# Mutating a nanobody against Pseudomonas Cro

The starting design is a nanobody that sits against a helix and nearby loops of the regulatory protein Cro from Pseudomonas.

Target sequence: MGGDLMNTTFKKLVEHFGSQSATAAALKVKQGSVSGWVRGLHGCSAEVALRAEILTGGKILARDLRPSLPDQAA

Starting nanobody: QVQLVESGGGLVQPGGSLRLSCAASGFTVSSYFMTWVRQAPGKGPEWIATILTSGYAFYADSTKGRFTISRDNAKNTLYLQMTSLKPEDTALYYCARNEGTDIMSVEFKYRGPGTQVTVSS

The two are predicted to dock like this:
């Protein structure tokens, strides 16, 4: 299970898109996956985390959704 | 007002290296997706690399493994480190602030004038 920051960040992600179903559609995942994220049952893949950062224009950072992502910034 | 100015281009032999710089003013580089694009004479623009706000980077297949995008937040500057340069890399290279969600975009509201890279024996 991810930390409190990761769970809070998934809730912010849902707020950004407006609903769990809108989030699932935008991220190309099943709504059950989004429900699981918000409830703290599991995390998301690196691909999904990066897609979320891209679609939010950087307002939601991939490493806050998936802390295992490597830092590639100089 | 937003401004981007590239430097570091020049003439280099095949196999050589160059580091391009993109000095930004009027905004914070780390707050935006930032992109390098190149345009060879007579060709359309080619997306090269984009660095996300998180610092994660994406690269075009044609230059992956040879080029590295990075930034120095203290200097508000974006970089493109190029190695193992080939004649095919000859182009005008420019940086841009990516406003949208298409990380491979080649059209931008804010871009620099570019710096010429010429790879020739």
């Amino acid at each position: 299970m991810g930390g409190d920051l990761m769970n809070t960040t998934f809730k912010k992600l849902v707020e950004h898109f407006g609903s769990q179903s809108a989030t699932a559609a935008a991220l190309k995942v099943k709504q059950g996956s989004v429900s699981g994220w918000v409830r703290g049952l599991h995390g998301c893949s690196a691909e999904v985390a990066l897609r979320a950062e891209i679609l939010t224009g950087g307002k939601i950072l991939a490493r806050d959704l998936r802390p295992s992502l490597p830092d590639q910034a100089a | 007002q937003v401004q981007l100015v590239e430097s570091g281009g020049g003439l280099v032999q095949p196999g050589g290296s160059l580091r391009l710089s993109c000095a930004a003013s009027g905004f914070t580089v780390s707050s935006y997706f930032m992109t390098w694009v190149r345009q060879a004479p007579g060709k359309g623009p080619e997306w090269i690399a984009t660095i996300l706000t998180s610092g994660y980077a994406f690269y075009a297949d044609s230059t992956k493994g040879r080029f590295t995008i990075s930034r120095d937040n203290a200097k508000n500057t974006l970089y493109l480190q190029m190695t193992s340069l080939k004649p095919e890399d000859t182009a005008l290279y420019y940086c841009a602030r990516n406003e949208g969600t298409d990380i491979m975009s080649v059209e931008f509201k804010y871009r620099g004038p570019g710096t010429q890279v010429t790879v020739s024996s």

Every structure and binding outcome here is computed, not measured. Numbering runs sequentially along each chain rather than by an antibody scheme.

The binder's CDR2 loop supplies most contacts, hydrogen-bonding to Cro's Glu53, Arg63 and C-terminal tail. Side chains from all three CDRs gather around Cro's Ile54. Each variant is made from the working design, the best so far, and its mutations are kept only if it improves on that design.

## p.Thr53Asp

Q: Binder Thr53 hydrogen-bonds to Cro's Glu53 and rests against Cro's Gly58. What does aspartate do here?

A: Predicted affinity is much lower, and no reliable pose emerges. The added negative charge probably repels the target's glutamate.

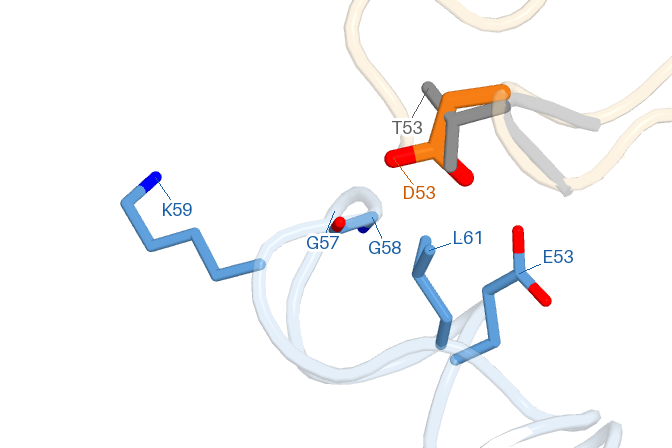
p.Thr53Asp overlaid on the earlier pose near Cro's Glu53 and Gly58, with the old side chain gray, the new orange and target residues blue. Here and below, any dashes link polar atoms that lie close in one sampled model; the discussion ignores those that don't recur across predictions.

## p.Tyr56Ser and p.Ala57Asn

Q: Binder Tyr56 touches Cro's Leu50 and Gln72, and binder Ala57 has a backbone hydrogen bond to that glutamine. How do serine and asparagine compare?

A: This is a far poorer predicted binder, with uncertain placement. Losing the aromatic ring may be responsible, though the mutations cannot be separated.

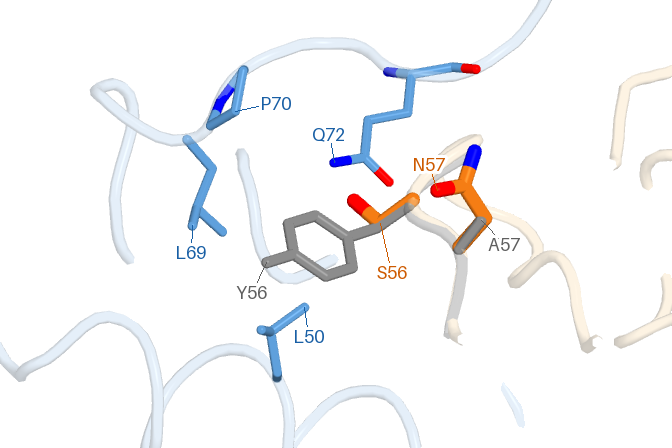
p.Tyr56Ser and p.Ala57Asn overlaid on the earlier pose near Cro's Leu50 and Gln72.

## p.Tyr32Asn and p.Thr53Leu

Q: Binder Tyr32, in CDR1, has no lasting target contact, while Thr53 bonds to Cro's Glu53. What follows from asparagine and leucine?

A: Predicted affinity is higher, and both mutations enter the working design. Leu53 keeps the backbone bond to Cro's Glu53 and touches Cro's Gly58 and Leu61. Added nonpolar contact may offset the loss of threonine's side-chain bond and of binder Gly55's bond to Cro's Ala73, but Asn32 could also contribute.

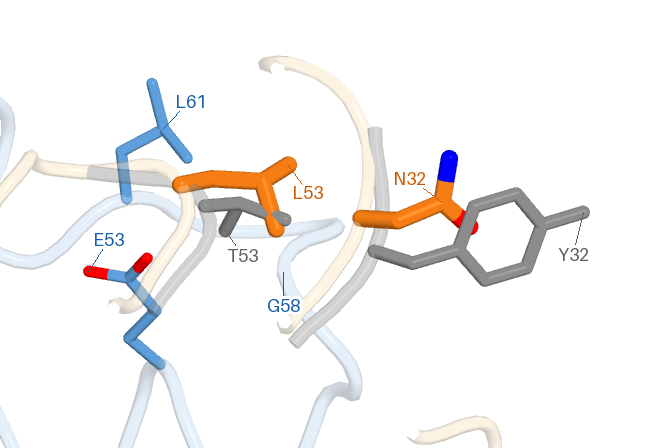
p.Thr53Leu and p.Tyr32Asn, with Cro's Glu53, Gly58 and Leu61.

## p.Leu52Asn and p.Ser54Asp

Q: Binder Leu52 lies against Cro's Glu53 and Ile54, and binder Ser54 hydrogen-bonds to Cro's Glu53 and Arg63. What if they become asparagine and aspartate?

A: The variant is a much poorer predicted binder and lacks a dependable pose. Asparagine may remove hydrophobic cover, while aspartate would put a negative charge beside the target's glutamate.

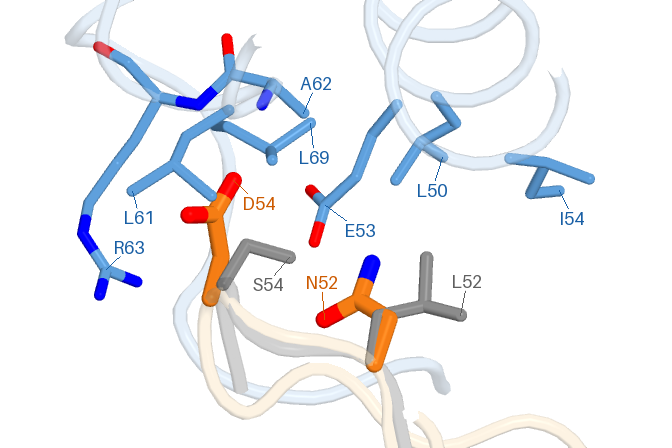
p.Ser54Asp and p.Leu52Asn overlaid on the earlier pose near Cro's Glu53, Ile54 and Arg63.

## p.Leu53Trp and p.Tyr56Arg

Q: Binder Leu53 touches Cro's Gly58 and Leu61, while binder Tyr56 now meets Cro's Leu50, Leu69, Gln72 and Ala73. How do tryptophan and arginine fare?

A: Predicted affinity is far lower, and the complex is uncertain. Tryptophan may crowd its site, or arginine's charge may suit the target's leucines poorly.

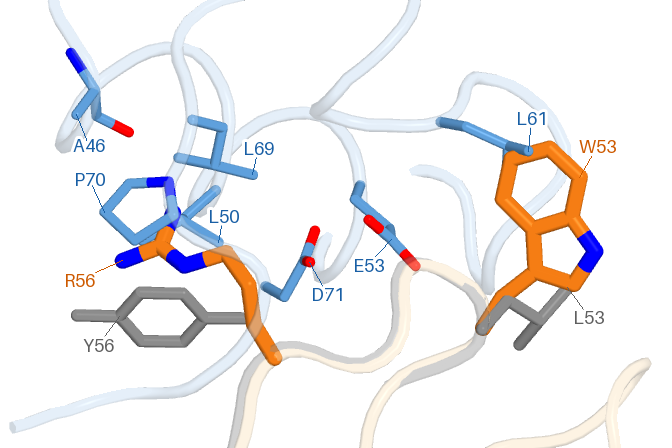
p.Tyr56Arg and p.Leu53Trp overlaid on the earlier pose near Cro's Leu50, Leu61 and Leu69.

## p.Ser54Leu and p.Ala57Tyr

Q: Binder Ser54 bonds to Cro's Glu53 and Arg63, whereas binder Ala57 now only grazes Cro's Ala73. What happens with leucine and tyrosine?

A: The result is a much poorer predicted binder with no settled placement. Leucine lacks serine's hydrogen-bonding hydroxyl, and either larger side chain might crowd the interface.

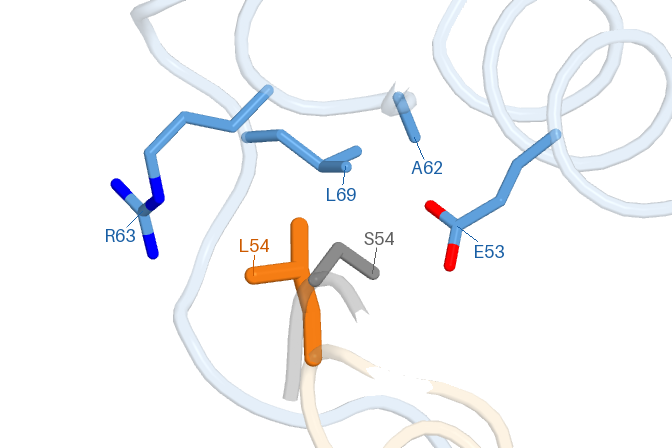
p.Ser54Leu beside Cro's Glu53, Ala62 and Arg63.

## p.Gly55His and p.Ala57Trp

Q: Binder Gly55 brushes Cro's Arg63 and Asp71, and binder Ala57 brushes Cro's Ala73. What do histidine and tryptophan bring?

A: Predicted affinity is lower. Trp57 lies along Cro's Gln72 to Ala74, with a backbone bond to the glutamine, and binder Tyr56 gains a bond to Cro's Pro70 backbone. However, His55 makes little contact, and binder Leu53 leaves Cro's Gly58. Extra contact with the tail may come at the expense of the fit elsewhere.

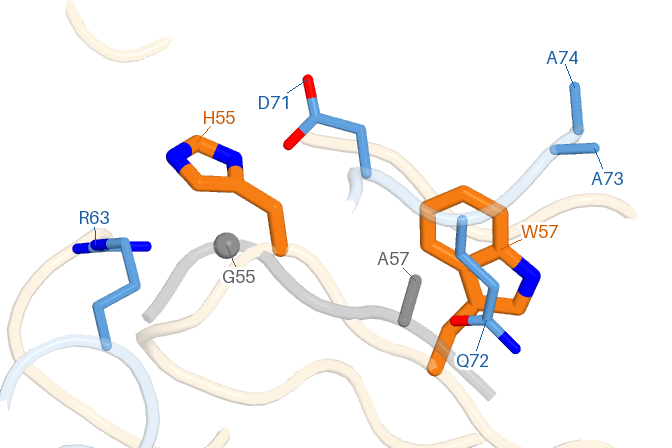
p.Ala57Trp and p.Gly55His near Cro's Arg63, Gln72 and Ala73.

## p.Phe33Thr and p.Leu53Trp

Q: Binder Phe33 covers Cro's Glu53, Ile54, Gly57 and Gly58, and binder Leu53 meets Cro's Gly58 and Leu61. How do threonine and tryptophan compare?

A: They give a far poorer predicted binder that cannot be placed reliably. Threonine probably covers less of the helix end, although tryptophan could also be responsible.

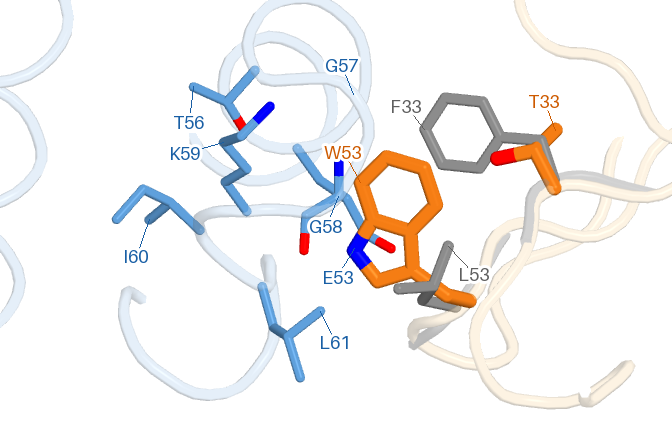
p.Leu53Trp and p.Phe33Thr overlaid on the earlier pose near Cro's Gly57, Gly58 and Leu61.

## p.Tyr59Asn

Q: Binder Tyr59, in CDR2, only skims Cro's Gln72. What does asparagine change?

A: This is a better predicted binder and becomes the working design. Asn59 hydrogen-bonds to Cro's Gln72, and binder Phe58 gains contact with Cro's Leu50. Pairing of the two amides plausibly helps.

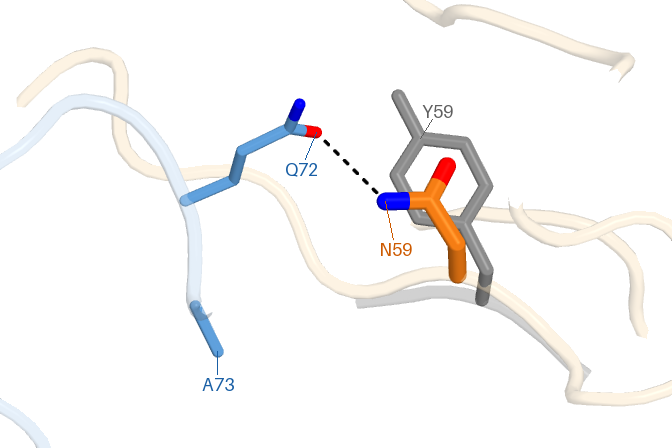
p.Tyr59Asn beside Cro's Gln72 and Ala73.

## p.Ser54Lys and p.Tyr56Phe

Q: Binder Ser54 bonds to Cro's Glu53 and Arg63, and binder Tyr56 now bonds to Cro's Ala73 backbone. What if they become lysine and phenylalanine?

A: Predicted affinity is much lower, with no trustworthy pose. Both hydrogen-bonding hydroxyls disappear, and lysine may be too long to exploit the nearby glutamate.

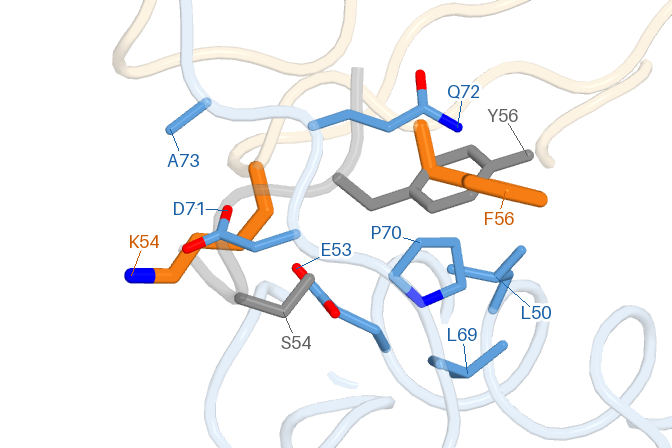
p.Tyr56Phe and p.Ser54Lys near Cro's Leu50, Glu53 and Ala73.

## p.Tyr56Lys

Q: Besides that bond, binder Tyr56 contacts Cro's Leu50 and Leu69 through Gln72. How does lysine fare there?

A: This single mutation makes a far poorer predicted binder, and placement becomes uncertain. A flexible, charged chain probably cannot replace a flat ring between the target's helix and tail.

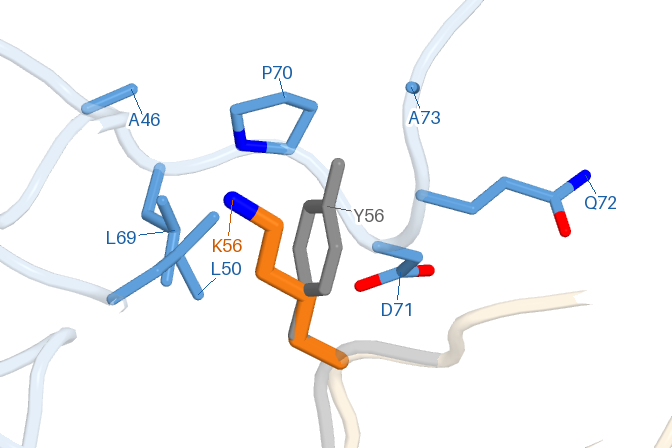
p.Tyr56Lys overlaid on the earlier pose near Cro's Leu50, Leu69 and Pro70.

## p.Leu53Asn and p.Asn59Tyr

Q: Binder Leu53 touches Cro's Gly58 and Leu61, and binder Asn59 bonds to Cro's Gln72. What follows from asparagine at 53 and tyrosine's return at 59?

A: Predicted affinity is higher, so both are carried forward. Asn53 keeps the backbone bond to Cro's Glu53 and adds a hydrogen bond to Cro's Gly58 backbone, while Tyr59 rests against the glutamine. The design now differs from the earlier Leu53/Tyr59 design only at 53, suggesting that the new bond helps.

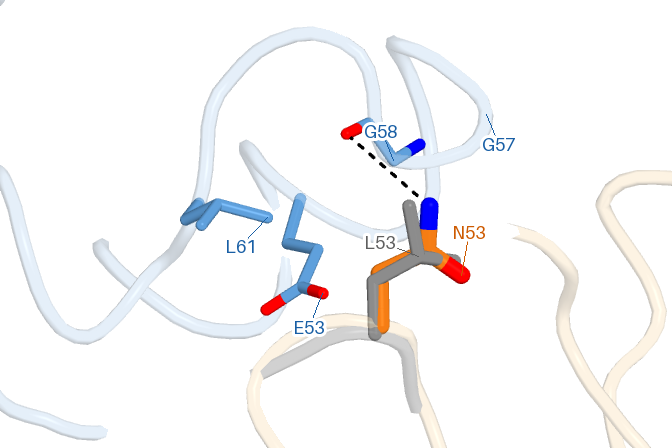
p.Leu53Asn beside Cro's Glu53, Gly58 and Leu61.

## p.Tyr56Asn and p.Ile103Met

Q: Binder Tyr56 spans Cro's Leu50 and tail, while Ile103 in CDR3 touches Cro's Ile54. What do asparagine and methionine do?

A: The pair yields much lower predicted affinity and no convincing pose. Loss of the ring is a likely cause, though methionine's share is unknown.

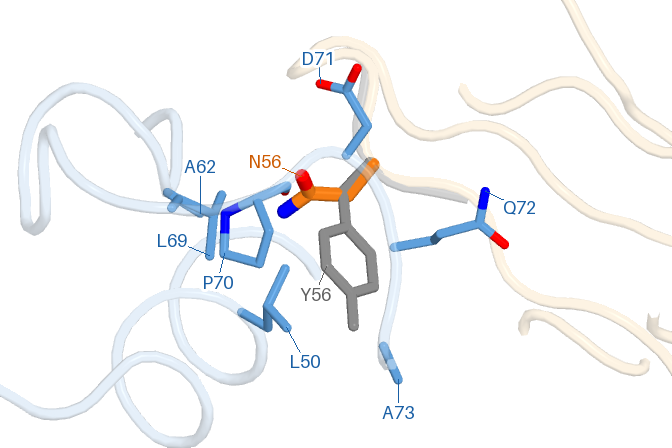
p.Tyr56Asn overlaid on the earlier pose near Cro's Leu50, Leu69 and Gln72.

## p.Leu52Tyr and p.Tyr56Trp

Q: Binder Leu52 meets Cro's Glu53 and Ile54, and binder Tyr56 meets Cro's Leu50 and tail. How do tyrosine and tryptophan compare?

A: The variant is a much poorer predicted binder, its position unresolved. Either enlargement could overfill a close-fitting site.

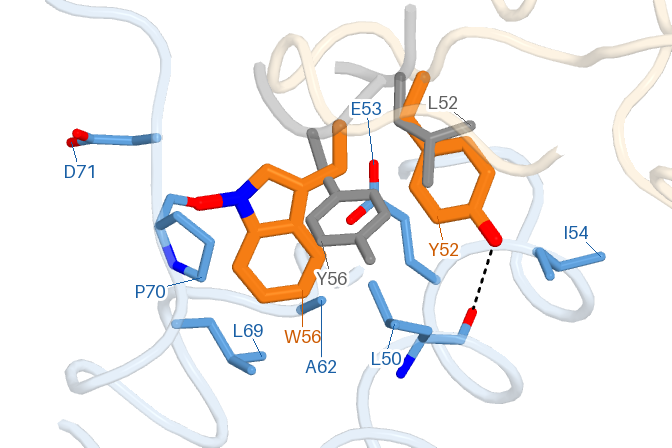
p.Tyr56Trp and p.Leu52Tyr near Cro's Leu50, Ile54 and Leu69.

## p.Met104Lys

Q: Binder Met104, in CDR3, makes no persistent contact with Cro. What happens with lysine?

A: Predicted affinity is higher, and Lys104 joins the working design. It makes no persistent contact either, so the contacts do not explain the gain.

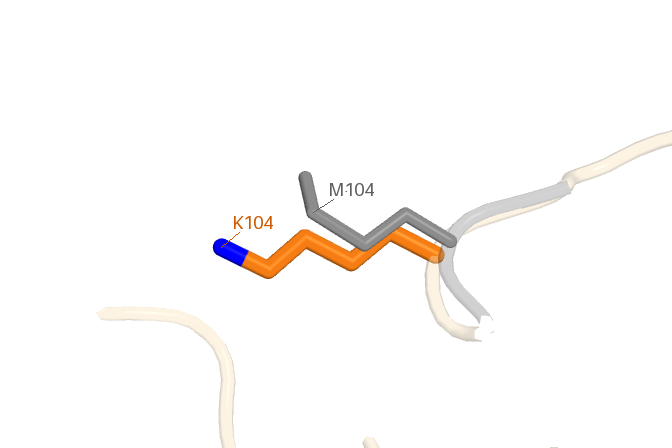
p.Met104Lys, with no Cro residue close enough to draw.

## p.Asn53Leu

Q: Binder Asn53 hydrogen-bonds to Cro's Glu53 and Gly58. What does restoring leucine do?

A: Predicted affinity is far lower. Leucine regains contact with Cro's Leu61 but cannot bond to Cro's Gly58. Binder Ala57 also loses a backbone bond to Cro's Asp71, although binder Tyr56 gains contact with Cro's Ala73. The lost hydrogen bonds apparently outweigh the added packing.

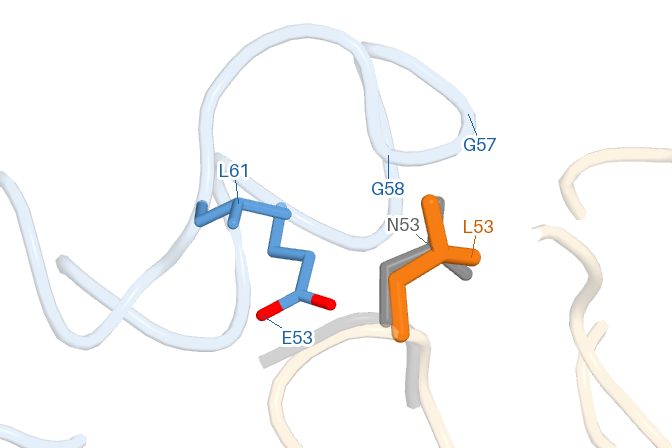
p.Asn53Leu beside Cro's Glu53, Gly58 and Leu61.

## p.Phe33Asp

Q: Binder Phe33 lies over Cro's Glu53, Ile54, Gly57 and Gly58. How does aspartate fare?

A: It makes a far poorer predicted binder without a reliable pose. The mutation probably both uncovers nonpolar surface and repels the target's glutamate.

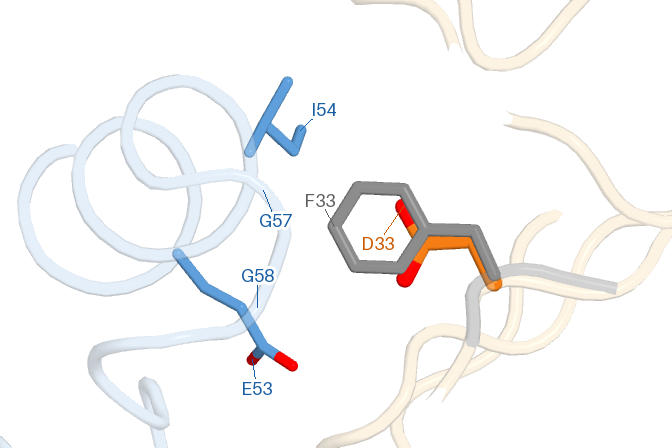
p.Phe33Asp overlaid on the earlier pose near Cro's Glu53 and Ile54.

## p.Ser54Arg and p.Phe58Tyr

Q: Binder Ser54 bonds to Cro's Glu53 and Arg63, and binder Phe58 touches Cro's Ile54. What if they become arginine and tyrosine?

A: Predicted affinity is much lower, and the arrangement is uncertain. Arginine may be too bulky or repel Cro's Arg63, while tyrosine's contribution cannot be separated.

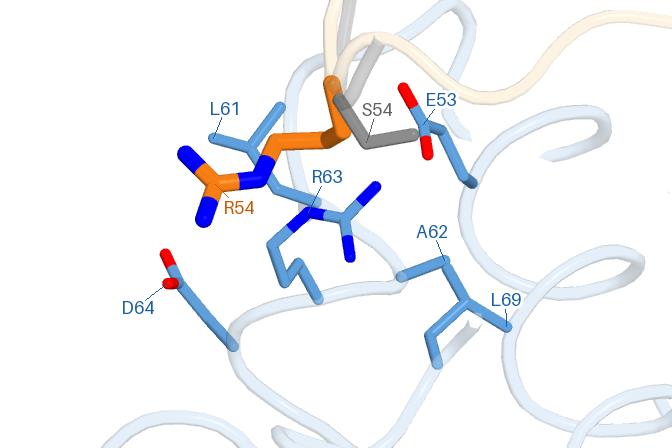
p.Ser54Arg beside Cro's Glu53, Arg63 and Asp64.

## What Cro wants from a binder

The best design carries p.Tyr32Asn, p.Thr53Asn and p.Met104Lys. It is a far better predicted binder than the start, with a confidently modelled interface.

Final sequence: QVQLVESGGGLVQPGGSLRLSCAASGFTVSSNFMTWVRQAPGKGPEWIATILNSGYAFYADSTKGRFTISRDNAKNTLYLQMTSLKPEDTALYYCARNEGTDIKSVEFKYRGPGTQVTVSS

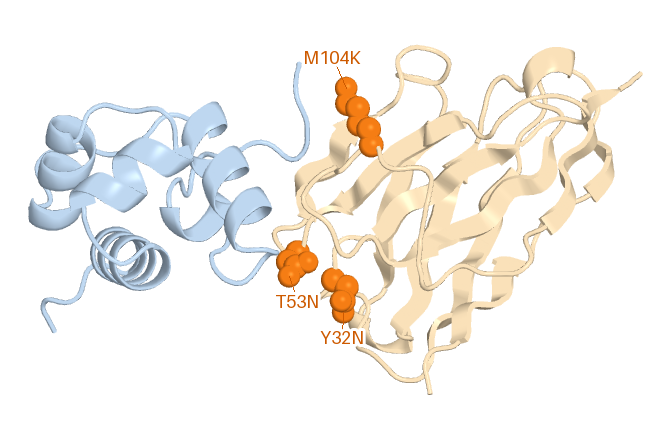
The final complex, with Cro pale blue, the binder pale orange and side chains that differ from the start as orange spheres.

The predictions favor hydrophobic cover around Cro's Ile54, supplied by binder Phe33, Leu52, Phe58 and Ile103, with Thr101 alongside. They also favor compact hydrogen-bonding side chains in CDR2: Asn53 for Cro's Gly58 backbone and Ser54 for Cro's Glu53. At binder position 56 they favor tyrosine, whose ring bridges Cro's Leu50 and tail while its hydroxyl bonds to the tail's backbone.

They disfavor acidic residues near Cro's Glu53 and replacement of binder Phe33 or Tyr56. Added bulk at binder positions 52 to 57 also generally looks unfavorable, though that evidence comes mostly from paired mutations. Peripheral binder positions 32, 59 and 104 appear more open to change.